# Fitting a minibinder to a YCII-related domain

An arginine stands out from one of our target's helices, offering a positive charge and several hydrogen-bond donors right beside a patch of leucine and proline. The target is a YCII-related domain-containing protein, and our binder is a helical minibinder of 94 residues.

Here is the target: MPLFVVTCTDNEGTVEKRLATRPKHVERLQKLDDEGKLIVAGAMPKEFGNPQAGFYGSTIIVDFESREALDAWLQEEPFLIEGIYAHIDVKPFNKAFPKE

And here is the starting binder: SVEEKEEELKRQIKEVIEEVSGDEEAKKYAEQLLELHDLLIENAKDKKAFEGYVAEIGALIVELKEKYPADHPVVQIVESVLYFKAAQLYPELV

Here is the predicted structure of the unmutated complex.
């Protein structure tokens, strides 16, 4: 089962566009979660509890058949298309913990 | 309390509507915010609806910043409501 860690970096000044675009982004993540492919997803806030301070970006860990399939899915990401993400880093991932 | 802040923000929105009444476009944005503010209160326990209305305010501020400077009263009040409500979504922001 190939897992990938995907680390996305936000452009500066994009918090409001991020909030505006969020429903489309969440819908894509919800679909992966419904299919059992989403291990974890979350934003990396600059300050806990304060969205106005902004975000460094997002991190997700996902199950995809291949790197090619994941790259195709990422090209359709609303946060990338709208310029919220400045770049996306993908690495293979071995899940050792938690053991369940 | 959240309820006291909601009442305060509603008063501030109405004050902005009066302040910008000579600019019909700005007034329409402030009136739209008032409606969204009430919808957020009415739908506070319907997570999907709440998230949708927060996103609508996000779209509103993006449009406003294309037309008005950051210190414009309408921009400031939309921003205040947006971030007050976005903080309530905080653990689920992705």
């Amino acid at each position: 089962m190939p897992l990938f860690v995907v680390t996305c970096t936000d452009n500066e000044g994009t918090v409001e566009k991020r909030l505006a675009t969020r429903p489309k982004h969440v819908e894509r993540l919800q679909k992966l979660d419904d299919e059992g492919k989403l291990i974890v997803a979350g934003a990396m806030p600059k300050e806990f509890g304060n969205p106005q301070a902004g975000f460094y970006g997002s991190t997700i860990i996902v199950d995809f058949e291949s790197r090619e399939a994941l790259d195709a899915w990422l090209q359709e990401e609303p946060f990338l298309i709208e310029g919220i993400y400045a770049h996306i880093d993908v690495k293979p991932f071995n899940k050792a913990f938690p053991k369940e | 309390s959240v309820e006291e802040k909601e009442e305060e923000l509603k008063r501030q929105i109405k004050e902005v509507i009066e302040e910008v009444s000579g600019d019909e476009e700005a007034k329409k944005y402030a009136e739209q915010l008032l409606e969204l503010h009430d919808l957020l209160i009415e739908n506070a326990k319907d997570k999907k609806a709440f998230e949708g209305y927060v996103a609508e305010i996000g779209a509103l501020i993006v449009e406003l910043k294309e037309k008005y400077p950051a210190d414009h009263p309408v921009v400031q009040i939309v921003e205040s409501v947006l971030y007050f409500k976005a903080a309530q979504l905080y653990p689920e922001l992705v």

That arginine is target R22, and it begins in a salt bridge with binder E51 on helix 3. Further along that helix, binder K65 pairs with target E16. Binder helix 4 lies across target L19 and P51, and the tail after it reaches target L29 and G42.

All structures here are computed, and every effect on binding comes from a calculated interface score, with no measurement behind it. Each design makes a few replacements in the best binder so far, which we'll call the parent.

## 1. K65R and L93I

With K65R and L93I, predicted binding is much weaker. Arginine keeps the lysine's salt bridge to target E16. In the tail, isoleucine rests on target F55 where leucine rested on target R22, and binder Y83 loses touch with target L19. The branched residue may shift the packing, but we can't separate the two replacements.

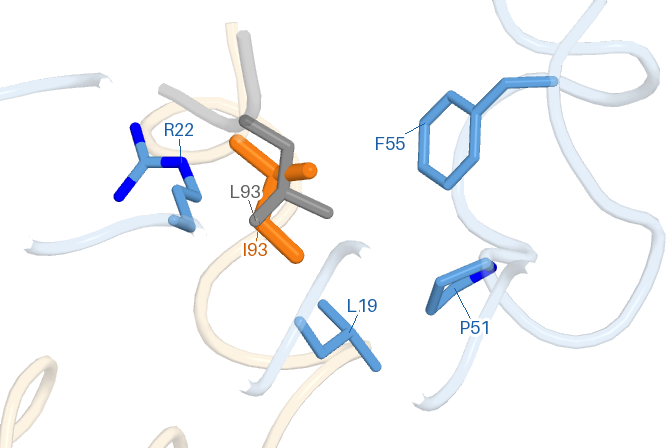
L93I near target L19, R22, P51 and F55, with the old side chain gray, the new one orange and target residues blue. Only one of the repeated predictions is pictured each time, with dashes for its possible hydrogen bonds; only those that persist from model to model count as bonds in the text.

## 2. A86D, A87P and Y90R

A86D, A87P and Y90R give a design that is far inferior by the score, with no reliable pose to inspect. In the parent, both alanines lie against target P51, A86 also meets target L19, and Y90 covers target P45, F48 and G49. A carboxylate on that greasy patch could be costly, as could a proline within helix 4.

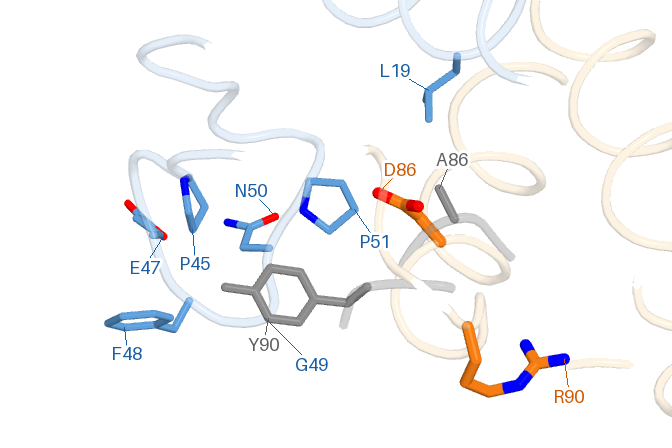
Y90R and A86D laid onto the parent's pose, near target L19, P45, F48, G49 and P51.

## 3. E79D and Y83N

Make E79D and Y83N, and the binder is predicted to bind far more weakly. Its placement becomes uncertain, so look at the parent. Binder E79 sits near the like charge of target E16, while Y83 touches target V15, E16, L19, P51 and Q52 and hydrogen-bonds to E16. Asparagine is probably too small to span that surface.

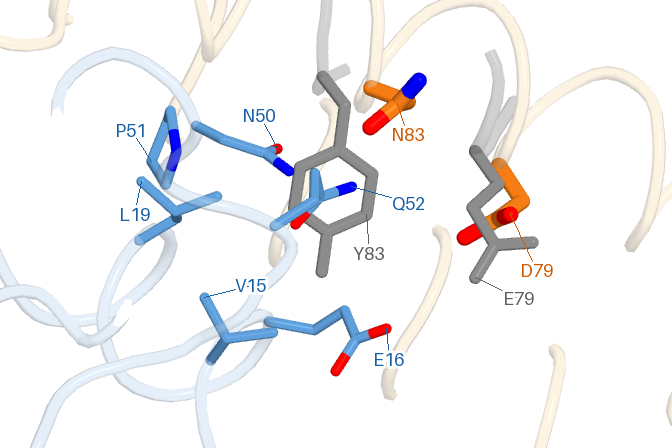
Y83N and E79D near target V15, E16, L19, P51 and Q52.

## 4. A59R, A86S and L93H

The design with A59R, A86S and L93H is inferior by the score. Arginine turns a glancing contact with target A20 into a hydrogen bond to its backbone. But serine keeps only target L19, losing P51, and histidine finds no steady partner in place of target R22. Binder V62, Y83 and V94 each lose a contact too, so lost packing seems to outweigh new hydrogen bonding.

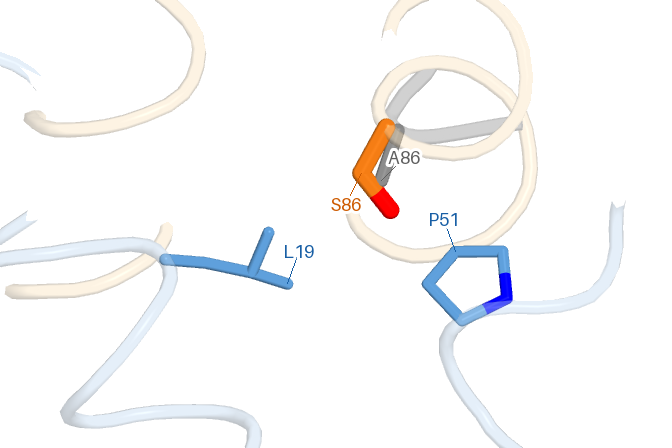
A86S beside target L19 and P51.

## 5. E51M and A55F

Predicted binding is far weaker with E51M and A55F, and the complex can't be modelled with confidence. Methionine cannot form the salt bridge to target R22. And where alanine nestles against target A20 and P23, there may be no room for a phenyl ring.

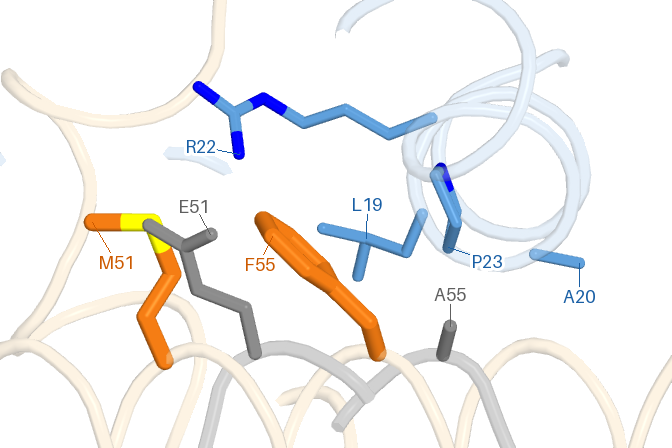
A55F and E51M near target L19, A20, R22 and P23.

## 6. E51Q and Y90D

E51Q with Y90D is about level with the parent by the score. Glutamine holds target R22 by a hydrogen bond instead of a salt bridge, and aspartate abandons the tyrosine's contacts with target P45, F48 and G49. Unless the effects cancel, neither that charge nor that ring is essential. We keep the parent.

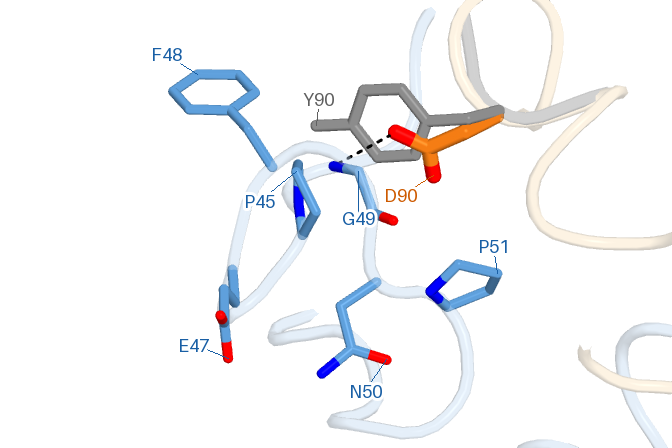
Y90D near target P45, F48, G49 and P51.

## 7. E51V, A59Y and A86L

Together, E51V, A59Y and A86L make predicted binding much weaker, leaving no trustworthy pose. Valine offers target R22 no polar partner. Tyrosine adds bulk where alanine only brushed target A20, and leucine adds it against target L19 and P51. Leucine suits that patch chemically, but it may not fit.

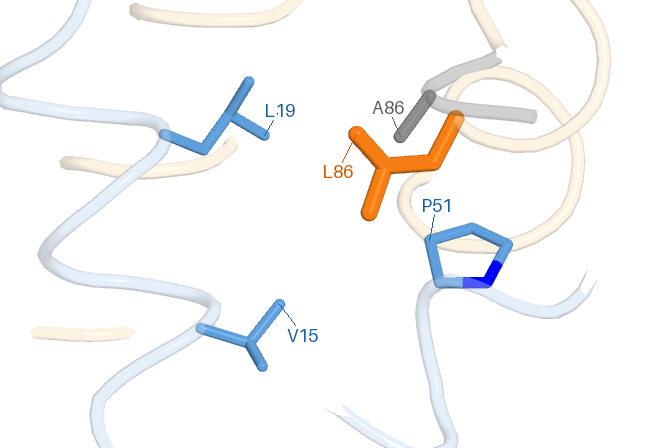
A86L near target V15, L19 and P51.

## 8. I61T and L89Q

With I61T and L89Q, the design is predicted to bind more tightly. Threonine lies against target E16 as isoleucine did, glutamine grazes target R22 as leucine did, and binder L82 now reaches target E16. Such small contact changes explain little, though polar side chains may be more comfortable beside these charges. Both replacements go into our new parent.

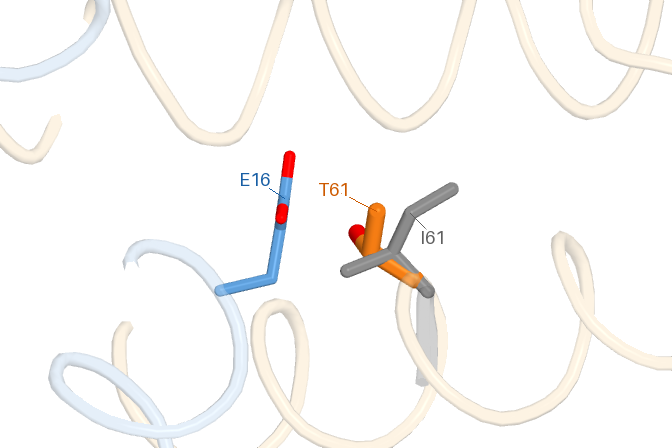
I61T beside target E16.

## 9. E51D, E92D and L93D

Now E51D, E92D and L93D, and predicted binding is stronger. Binder D51 keeps the salt bridge to target R22, and D92 keeps a backbone hydrogen bond to it. Where leucine touched target R22, P51 and F55, D93 retains F55 and bonds backbone to backbone with target A43, on a strand.

Binder Q89 also settles against target R22, and binder V94 gains a backbone hydrogen bond to target H25. A better-anchored tail plausibly outweighs binder K47 approaching the like charge of target R22. We carry all three forward.

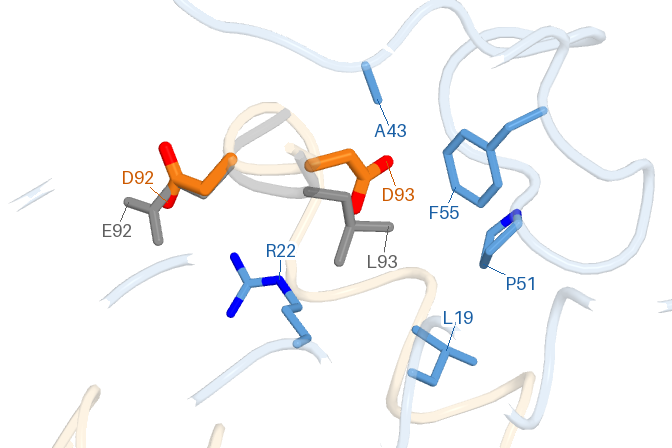
L93D and E92D near target L19, R22, A43, P51 and F55.

## 10. V62H and Y90Q

V62H and Y90Q leave the design far inferior by the score. Valine sat against target E16 and K17, which histidine hardly reaches, and binder L82 loses target E16. Glutamine gives up target F48 but hydrogen-bonds to the backbone of target G49 and N50. Since losing the tyrosine was tolerated earlier, suspicion leans toward position 62.

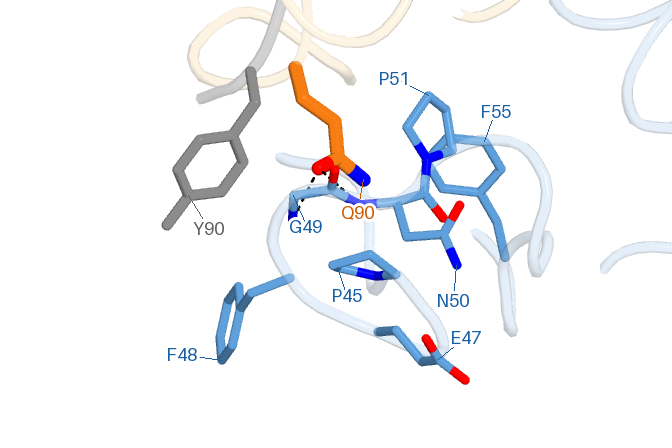
Y90Q near target F48, G49, N50 and P51.

## 11. T61V and D93K

The binder carrying T61V and D93K is predicted to bind more weakly. Valine touches target E16 as threonine did, though without a hydroxyl. Lysine loses target A43 and F55 and merely skims target F48, while binder D92 loses its bond to target R22. A positive charge near that arginine may unseat the tail.

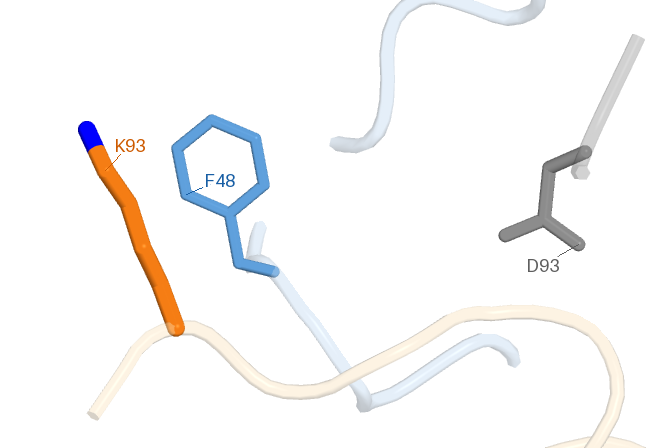
D93K near target F48, with the old binder laid onto the new pose.

## 12. L82I, Y83F and D92A

Predicted binding is weaker with L82I, Y83F and D92A. Isoleucine keeps target L19 but loses E16. Phenylalanine preserves the tyrosine's packing but cannot hydrogen-bond to target E16. Alanine keeps the bond to target R22, which uses the backbone. So the visible losses converge on target E16, although removing a negative charge near R22 could also matter.

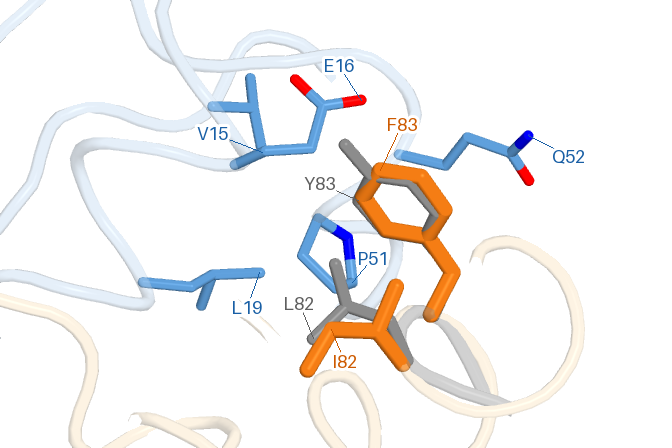
Y83F and L82I near target V15, E16, L19, P51 and Q52.

## 13. Y83A and A87S

Y83A with A87S is predicted to bind much more weakly. Of everything the tyrosine touched, alanine retains only target Q52, and the hydrogen bond is gone. Serine only brushes target G49 and P51, where A87 rested on P51. Stripping the ring from target V15, L19 and P51 looks like the larger cost.

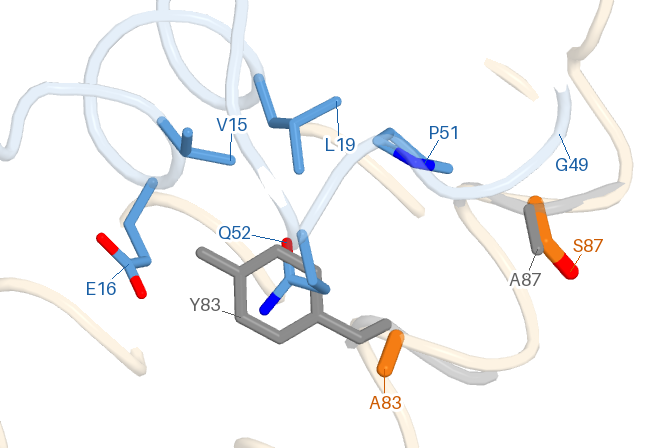
Y83A and A87S near target V15, E16, L19, P51 and Q52.

## 14. Y83R and A87S

Y83R, again with A87S, is far inferior to the parent by the score. You might expect arginine to pair with target E16, yet it touches only target Q52, and serine again skims target G49 and P51. Length apparently cannot substitute for a ring, though the shared serine may contribute to both losses.

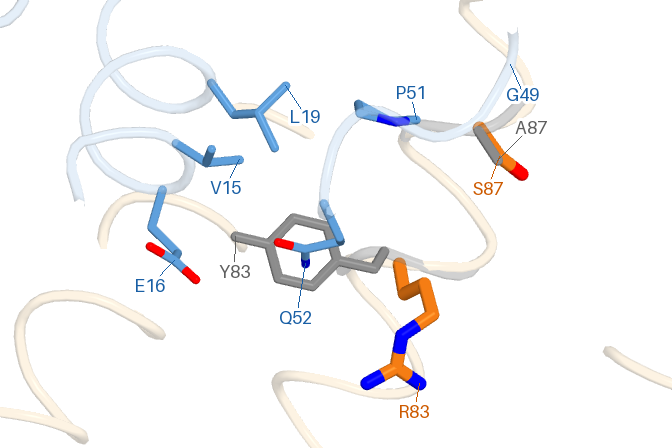
Y83R and A87S near target V15, E16, L19, P51 and Q52.

## 15. Y83F, A86R and Y90F

With Y83F, A86R and Y90F, predicted binding is much weaker and the pose is unresolved. The phenylalanines remove hydroxyls from the rings facing target E16 and target F48. Y83F kept its packing in design 12, so the likelier trouble is a long, charged arginine where alanine meets target L19 and P51.

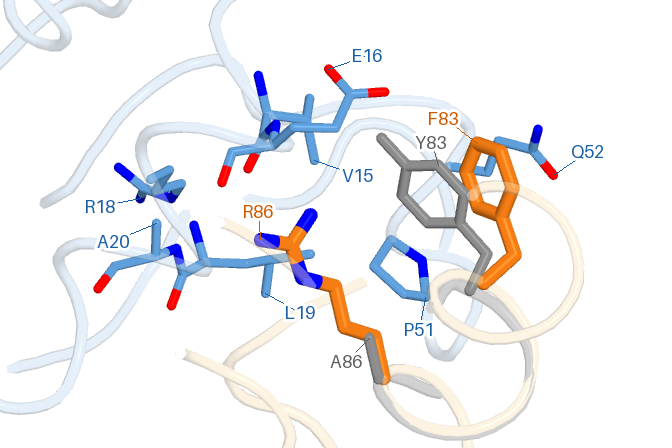
Y83F and A86R laid onto the parent's pose, near target V15, E16, L19 and P51.

## 16. K85F and Y90A

K85F and Y90A yield a design that is superior by the score. Neither residue at 85 steadily touches the target. Alanine gives up the tyrosine's packing on target F48 and G49, and binder A87 loses target P51.

The gains lie elsewhere. Binder D93 forms a salt bridge with target R22, Q89 gains a backbone hydrogen bond to that arginine, and binder V94 gains one to target R18. Perhaps the smaller residue lets the tail settle, though K85F could act indirectly. This becomes the parent.

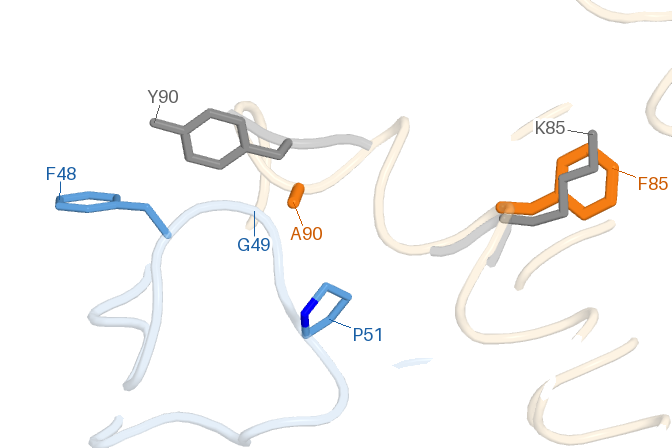
Y90A and K85F, with target F48, G49 and P51.

## 17. E56R, E79K and Q89M

Predicted binding is essentially unchanged by E56R, E79K and Q89M. Binder position 56 has no steady contact either way. Lysine removes the like charge beside target E16 but scarcely touches it. Methionine still lies against target R22, though the backbone hydrogen bond goes, as does binder V94's bond to target R18. Small gains and losses may cancel, and the parent stays.

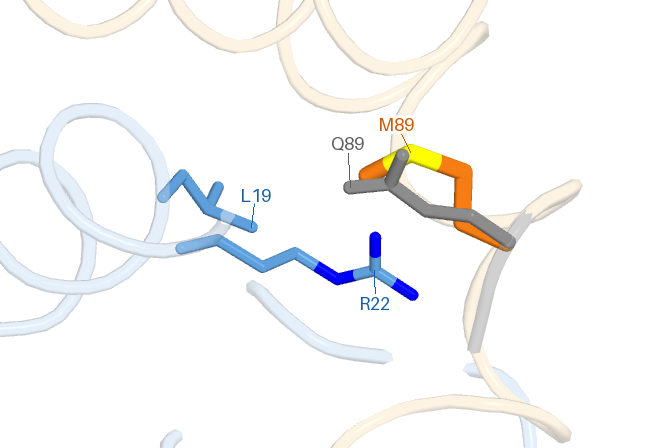
Q89M near target L19 and R22.

## 18. A55H, A86V and Q89S

A55H, A86V and Q89S produce a binder predicted to bind far more weakly, with no dependable placement. Both alanines grow, one against target A20 and P23, the other against target L19 and P51, so crowding is a reasonable guess. Serine also shortens the side chain that lay along target R22.

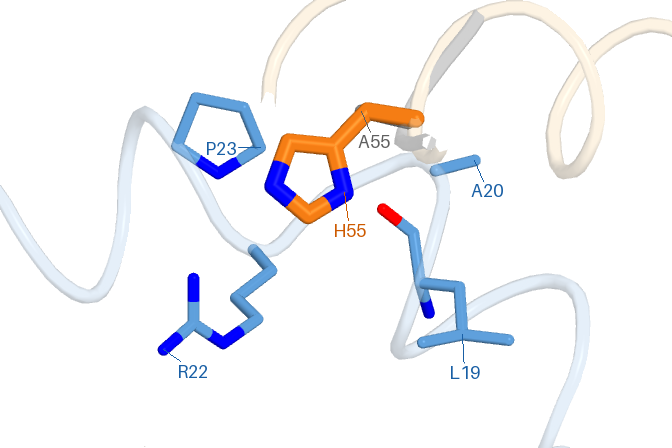
A55H near target L19, A20, R22 and P23.

## What this target wants

The best binder is design 16, with E51D, I61T, K85F, L89Q, Y90A, E92D and L93D. It is far superior to the start by the score, and its interface is confidently modelled.

Its sequence is: SVEEKEEELKRQIKEVIEEVSGDEEAKKYAEQLLELHDLLIENAKDKKAFDGYVAEIGALTVELKEKYPADHPVVQIVESVLYFFAAQQAPDDV

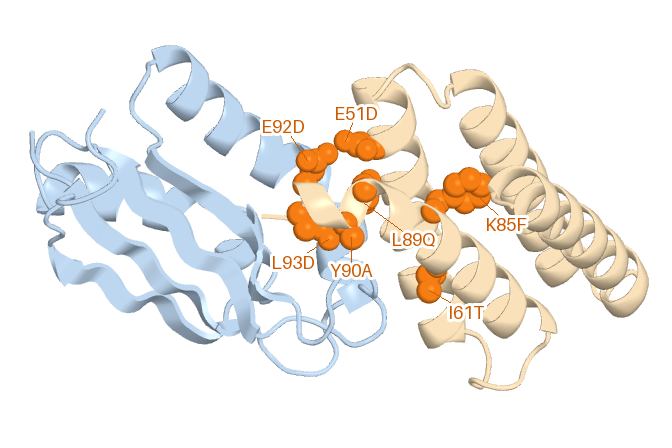
The final complex, with the target pale blue, the binder pale orange and side chains that differ from the start as orange spheres.

Because replacements came in groups, these lessons are inferences. Around target R22, the predictions favor acidic and polar partners: aspartates at binder 51 and 93, with backbone hydrogen bonds involving 89 and 92. They favor an anchored tail, with D93 bonded to target A43 and V94 bonded to target R18, H25 and S58 while lying against L29, A41 and G42.

At the other end, they favor tyrosine at binder 83, its ring on the target's V15, L19 and P51 and its hydrogen bond on E16. Binder T61, V62, K65 and L82 complete the surroundings of that glutamate.

Finally, they favor alanine at binder 55 and 86, where the surfaces meet closely, and they need no ring at 90. Avoid bulk at those two alanines, a nonpolar residue at 51, a positive charge at 93, and losing the ring at 83.